# Reviewing a nanobody against a DUF1934 protein

The surface covered by this nanobody was a patch of strands and connecting loops on a DUF1934 domain-containing protein from Ligilactobacillus faecis, where aromatic and aliphatic side chains lay among polar and charged ones. All structures and binding effects described here were computed, and none was measured.

Target sequence: MVVKAQEVTITLKTIQTQANDVEEYDLETKGELFQKGETLYLRYEEELEGQTVKTTFKIKDEQLLLTRRERALSSSLDLRPGQLTTTRYQTQYGALYLEVNCLKYTFKRVDEKTGQLKATYELSNGQEILGKYKLRLQFKA

Starting nanobody: DVQLQESGGGLVQAGGSLRLSCAASGSISSLLMTGWWRQAPGKEREFVARIAVNGDITLADSVKGRFTISIDSAENTLALQMNRLKPEDTAVYYCFAFRWKIYWGQGTQVTVSS

Residues are numbered sequentially along each chain, not by an antibody scheme. At the start, the nanobody's CDR1 touched target Gln18, Leu73 and Tyr89, CDR2 lay along the target from Tyr93 to Leu98, and CDR3 reached from target Tyr93 to Glu49. Each mutant was made from the baseline, the best design up to that point, and compared with it.

## 1. F98L

F98L, in CDR3, left predicted binding about the same and was not kept. The binder's Phe98 had rested against target Ala72, Thr91 and Tyr93. Leucine still met Thr91 and Tyr93, and exchanged Ala72 for Leu73. A sizeable aliphatic side chain could apparently cover this patch about as well as a ring.

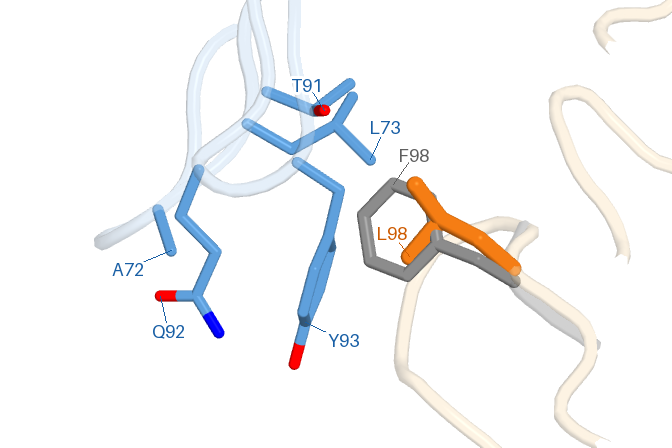
F98L beside target Thr91 and Tyr93, with the old side chain in gray, the new one in orange and target residues in blue. Throughout, dashed lines are the polar contacts of just the one model drawn; the text follows the consensus of the predictions, so the two can differ.

## 2. I102D

With I102D in CDR3, predicted binding was stronger, and this mutant became the baseline. Isoleucine had only grazed target Tyr93, whereas aspartate formed a hydrogen bond with it. The binder's Phe96 also came against Tyr93, although its Arg50 lost a hydrogen bond to that residue's backbone. A carboxylate is a good acceptor for a tyrosine hydroxyl, so the gain plausibly came from giving Tyr93 a polar partner.

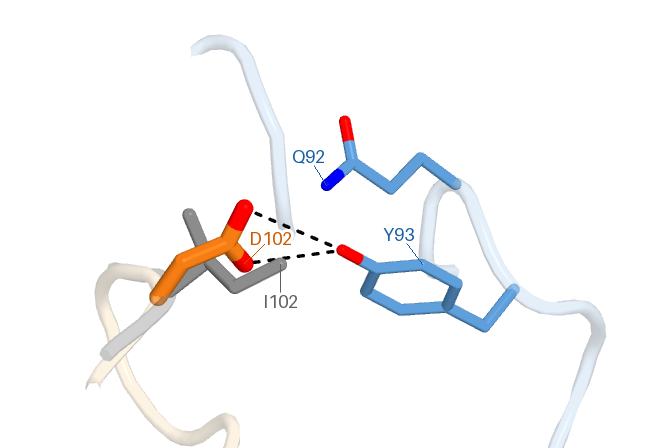
I102D with target Gln92 and Tyr93.

## 3. M33I

The CDR1 substitution M33I made no clear difference to predicted binding, so methionine stayed. Both side chains leaned on target Tyr93, suggesting that this contact needed nonpolar surface more than a particular shape.

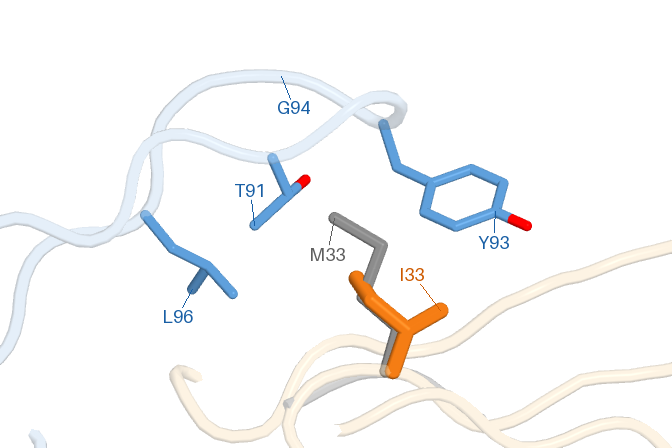
M33I near target Thr91, Tyr93 and Leu96.

## 4. F98I, R99K and Y103S

Together, the CDR3 substitutions F98I, R99K and Y103S made predicted binding much weaker, and all were discarded. In the baseline, binder Phe98 covered target Ala72, Thr91 and Tyr93, while binder Arg99 formed a salt bridge with target Glu49 and binder Tyr103 hydrogen-bonded to it. The mutant could not be placed reliably on the target, so its contacts were unknown. Disturbing both regions at once may have been too much, but no single substitution could be blamed.

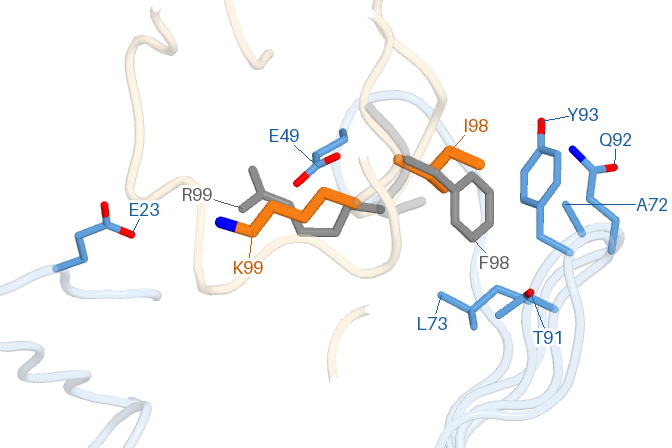
F98I and R99K laid onto the earlier design's pose, with target Glu49, Thr91 and Tyr93.

## 5. Y103I

Predicted binding was weaker with Y103I in CDR3, and the baseline stood. Tyrosine had hydrogen-bonded to target Glu49, but isoleucine made no consistent contact with the target. The binder's Lys101 settled against Glu49 without making up the difference. Isoleucine is shorter and has no side-chain donor, which probably left it unable to serve the glutamate.

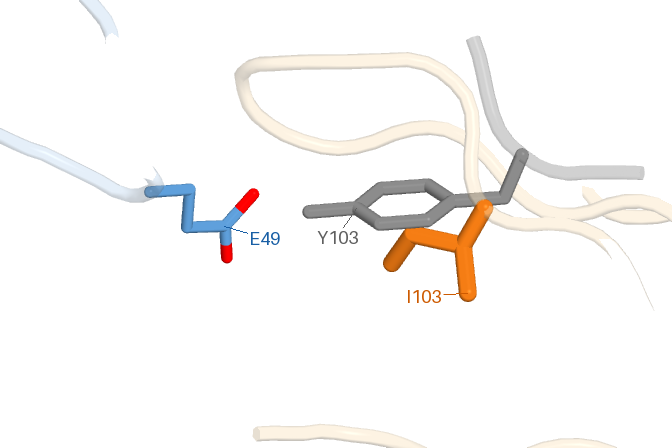
Y103I with target Glu49.

## 6. Y103N

Y103N, at the same position, gave much weaker predicted binding and was dropped. Tyrosine's hydrogen bond to target Glu49 had no identifiable replacement, because the modelled complex was too uncertain to read. Asparagine can donate hydrogen bonds, so polarity alone seemed insufficient. Taken with the isoleucine result, this suggested that tyrosine's reach and ring mattered in this pose.

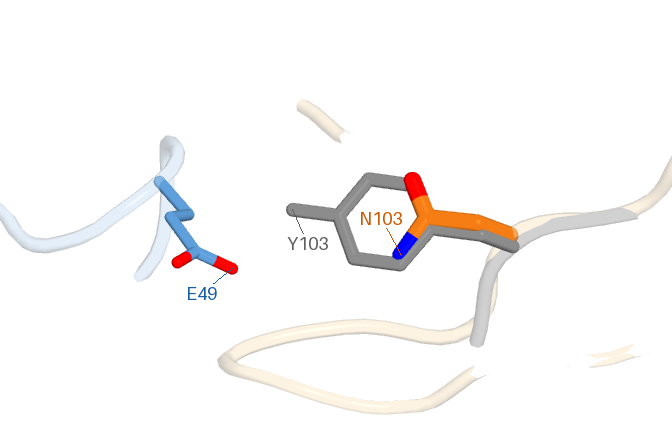
Y103N laid onto the earlier design's pose, with target Glu49.

## 7. S30K, M33L and K101P

Combining S30K and M33L in CDR1 with K101P in CDR3 sharply weakened predicted binding, and none was carried forward. Binder Ser30 had lain at the fringe of target Gln16 and Gln18, Met33 against target Tyr93, and Lys101 against target Gln51. No dependable pose emerged for the mutant. Proline restricts the backbone and could have distorted CDR3, but its effect was not separated from those of the CDR1 substitutions.

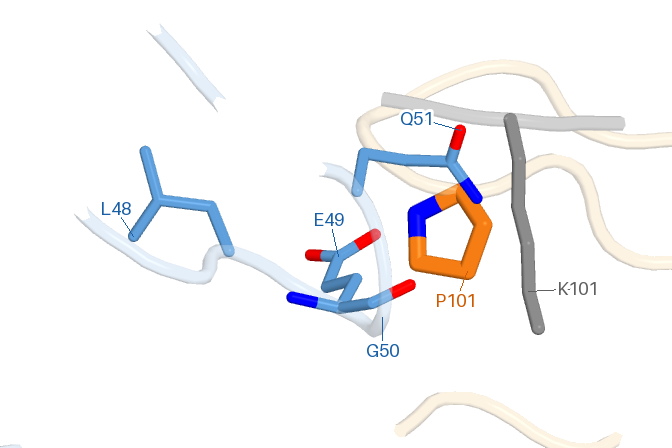
K101P laid onto the earlier design's pose, near target Glu49 and Gln51.

## 8. N54S

Predicted binding was essentially unchanged by N54S in CDR2, and asparagine was retained. Either residue only brushed target Leu96, Tyr97, Leu98 and Asn125. With so little contact in this baseline, exchanging one small polar side chain for another probably had little to disturb.

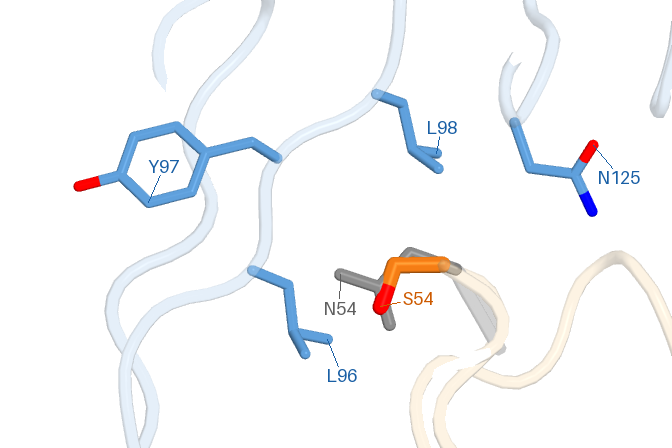
N54S near target Leu96, Tyr97, Leu98 and Asn125.

## 9. R99G

The CDR3 mutant R99G had far weaker predicted binding and was set aside. Arginine had lain against target Glu49 and formed a salt bridge with it, whereas the glycine mutant had no trustworthy placement. Glycine removes any side-chain interaction and also loosens the backbone, and either effect could have contributed.

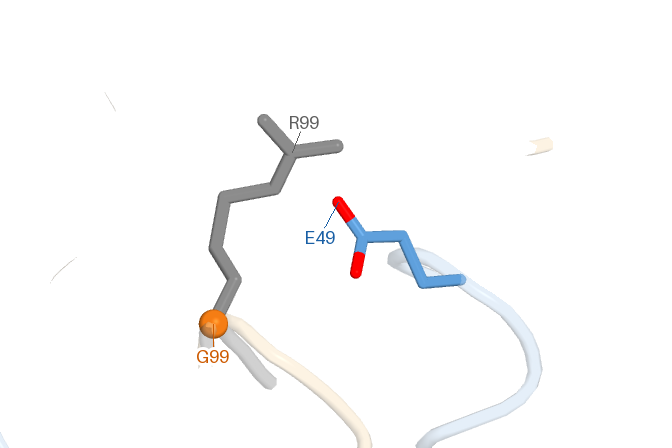
R99G laid onto the earlier design's pose, with target Glu49.

## 10. A52N, F96L and F98Y

A52N in CDR2, with F96L and F98Y in CDR3, strengthened predicted binding, and all three entered the baseline. Binder Asn52 sat against target Leu96, which the smaller alanine had hardly reached. The binder's own Leu96 kept the contact that phenylalanine had made with target Tyr93. Binder Tyr98 stayed on target Thr91 and Tyr93 but no longer met Ala72.

The nanobody also shifted on the target. Its Ser29 gained a hydrogen bond to target Glu128, its Val53 backbone gained one to target Asn125, and its framework Trp37 met target Tyr93. Meanwhile, binder Ser27 lost a hydrogen bond to target Gln18, and binder Leu32 left target Leu73 and Tyr89. The gain may have reflected this new fit as a whole and could not be assigned to one substitution.

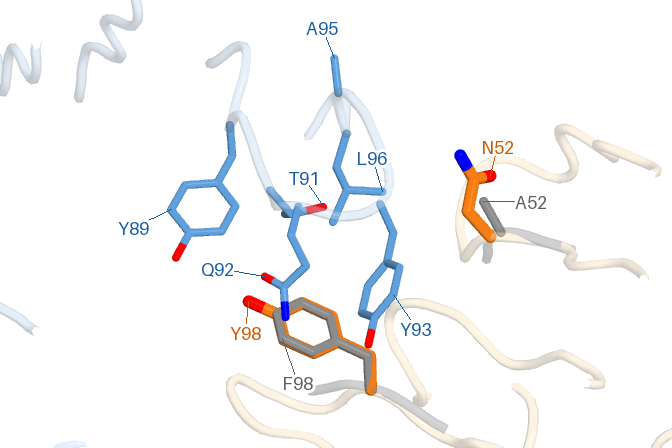
F98Y and A52N near target Thr91, Tyr93 and Leu96, with the old binder laid onto the new pose.

## 11. Y98F

Reversing one of those substitutions with Y98F left predicted binding level, so the baseline kept tyrosine. Both rings lay against target Thr91 and Tyr93. The hydroxyl therefore seemed dispensable, and the previous gain probably owed more to A52N, F96L or their combination.

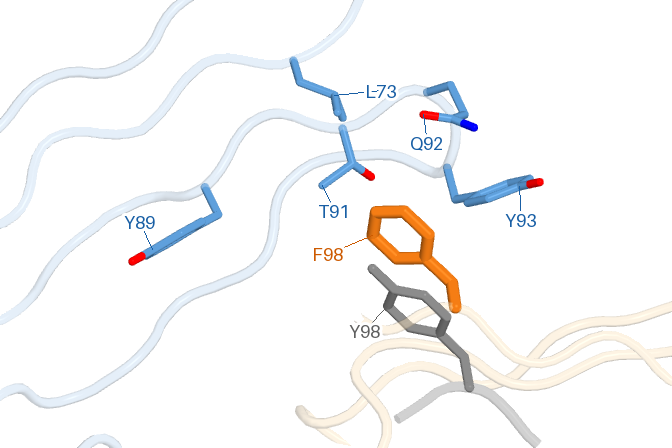
Y98F with target Tyr89, Thr91 and Tyr93.

## 12. Y98S

Under Y98S, predicted binding became much weaker, and the substitution was rejected. Tyrosine had covered target Thr91 and Tyr93, but serine scarcely reached Tyr93, and binder Trp100 came away from target Tyr89. New contacts did not compensate: binder Ser30 and Arg99 hydrogen-bonded to target Gln18, and Trp100 met target Glu23. Keeping a hydroxyl was apparently no substitute for the ring's nonpolar bulk.

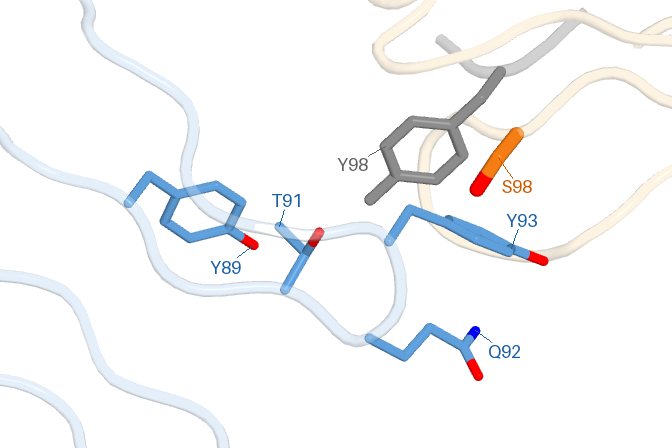
Y98S with target Tyr89, Thr91 and Tyr93.

## 13. Y98G

Y98G weakened predicted binding greatly, and tyrosine again stayed. Glycine offered no side chain to cover target Thr91 and Tyr93, and the model found no convincing arrangement of the complex. This fitted a need for hydrophobic bulk at binder position 98, where leucine had earlier matched phenylalanine.

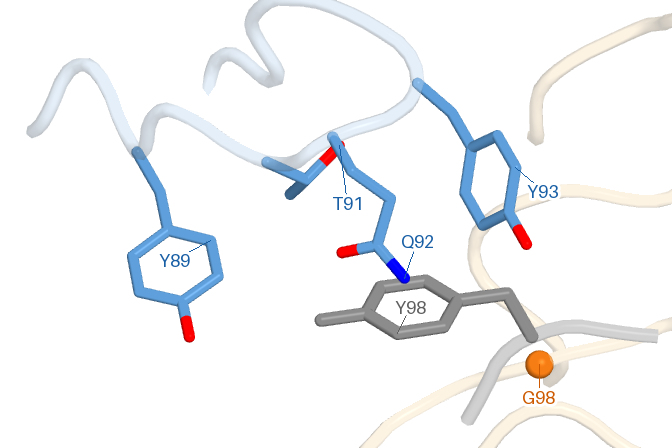
Y98G laid onto the earlier design's pose, with target Tyr89, Thr91 and Tyr93.

## 14. S27Y, R50T and N54R

S27Y in CDR1, with R50T and N54R in CDR2, led to weaker predicted binding, and the baseline was unchanged. Binder Ser27 had been just within reach of target Glu128. Tyrosine instead lay across target Gln18, Asp21 and Glu23 and hydrogen-bonded to Asp21, including its backbone. Binder Arg50 had rested on target Tyr93, its backbone hydrogen bond restored in this baseline, but threonine made no lasting contact. Binder Arg54 kept asparagine's hydrogen bond to the target Tyr97 backbone, while its packing moved from Tyr97 to target Leu96.

The pose shifted as well. Binder Leu32 returned to target Leu73 and Tyr89, and binder Val53 moved from target Asn125 to Leu98. Binder Ser29 lost its bond to target Glu128, and binder Arg99 no longer lay against target Gln18. The losses may have outweighed the new contacts of Tyr27, though the substitutions were not tested separately.

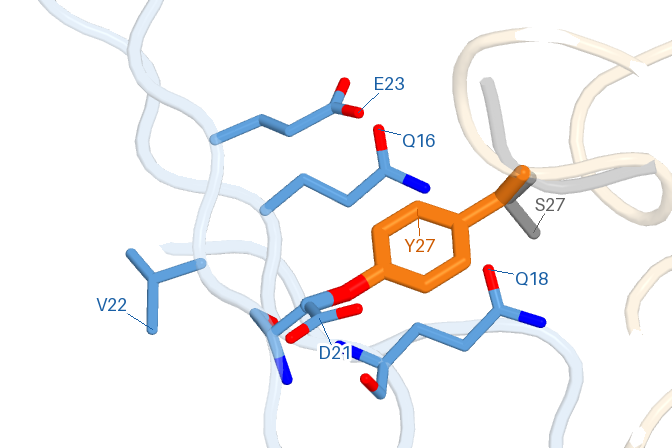
S27Y near target Gln18, Asp21 and Glu23, with the old binder laid onto the new pose.

## 15. R99N

R99N in CDR3 produced stronger predicted binding and was adopted into the baseline. In the pose reached with mutant 10, arginine no longer paired with target Glu49, but lay against target Gln18 and formed a salt bridge with target Asp21. Asparagine gave up these contacts for a hydrogen bond to Gln18. A short amide may have suited the glutamine better than a long, flexible cation, since exposed salt bridges often contribute little. Unlike glycine, tried in the earlier pose, it still offered a polar side chain.

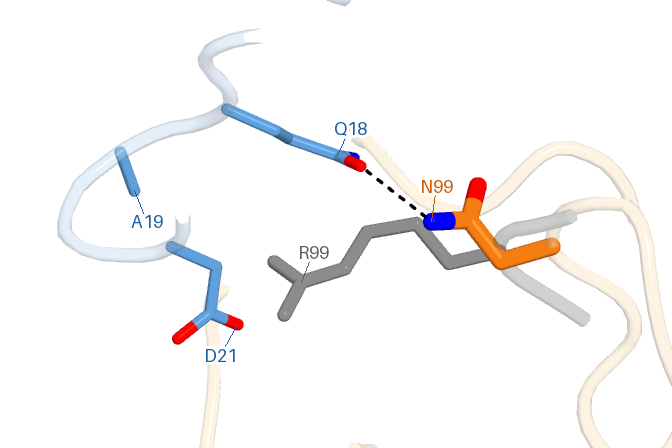
R99N with target Gln18 and Asp21.

## 16. S29A

With S29A in CDR1, predicted binding held about steady, and serine was kept. Serine had hydrogen-bonded to target Glu128, while alanine simply rested against it. That bond seemed to add little, perhaps because water could satisfy the glutamate equally well.

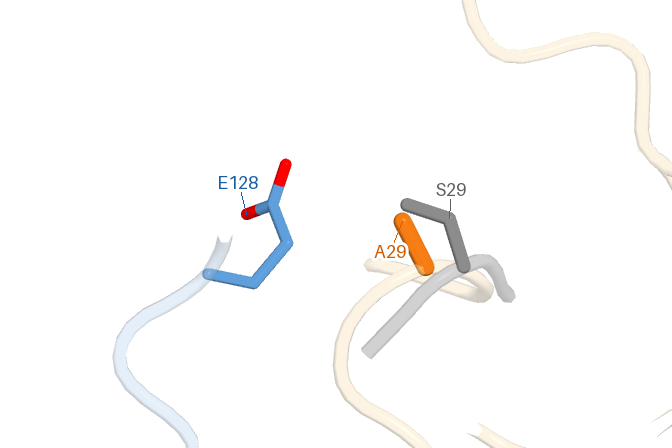
S29A with target Glu128.

## The resulting design

The best design overall was mutant 15, carrying A52N, F96L, F98Y, R99N and I102D. Its predicted binding was much stronger than that of the starting nanobody, although the modelled interface was only moderately confident.

Final nanobody: DVQLQESGGGLVQAGGSLRLSCAASGSISSLLMTGWWRQAPGKEREFVARINVNGDITLADSVKGRFTISIDSAENTLALQMNRLKPEDTAVYYCLAYNWKDYWGQGTQVTVSS

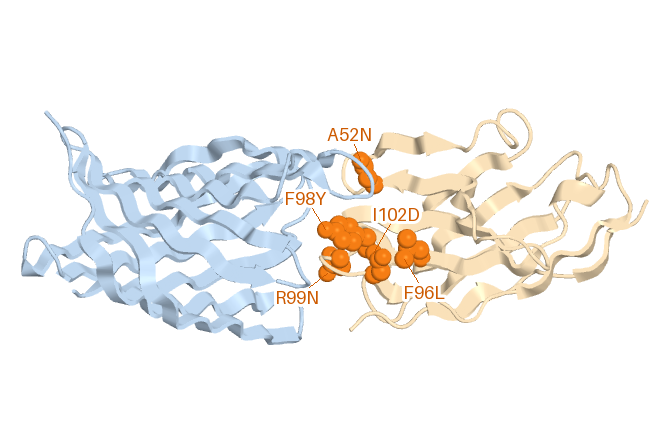
The final complex, with the target in pale blue, the binder in pale orange and side chains that differ from the start as orange spheres.

## What the predictions favored

The interface centered on target Tyr93, surrounded by binder Met33, Trp37, Arg50, Leu96, Tyr98 and Asp102. The predictions favored nonpolar cover for this tyrosine, with an acceptor such as aspartate at binder position 102. Position 98 needed a large hydrophobic side chain over target Thr91 and Tyr93, with tyrosine and phenylalanine serving equally. Position 33 accepted methionine or isoleucine.

Nearby, binder Trp100 covered target Tyr89 and Leu98, binder Leu32 and Asn52 met target Leu96, and binder Val53 reached target Asn125 and Leu130, though these contributions were not isolated. At the polar edge, the final pose favored asparagine over arginine at binder position 99, facing target Gln18, while position 29 accepted serine or alanine.

The predictions argued against serine or glycine at binder position 98. In the earlier pose, which engaged target Glu49, they also disfavored glycine at 99 and isoleucine or asparagine at 103. Because Glu49 lay outside the final site, those preferences may depend on the pose.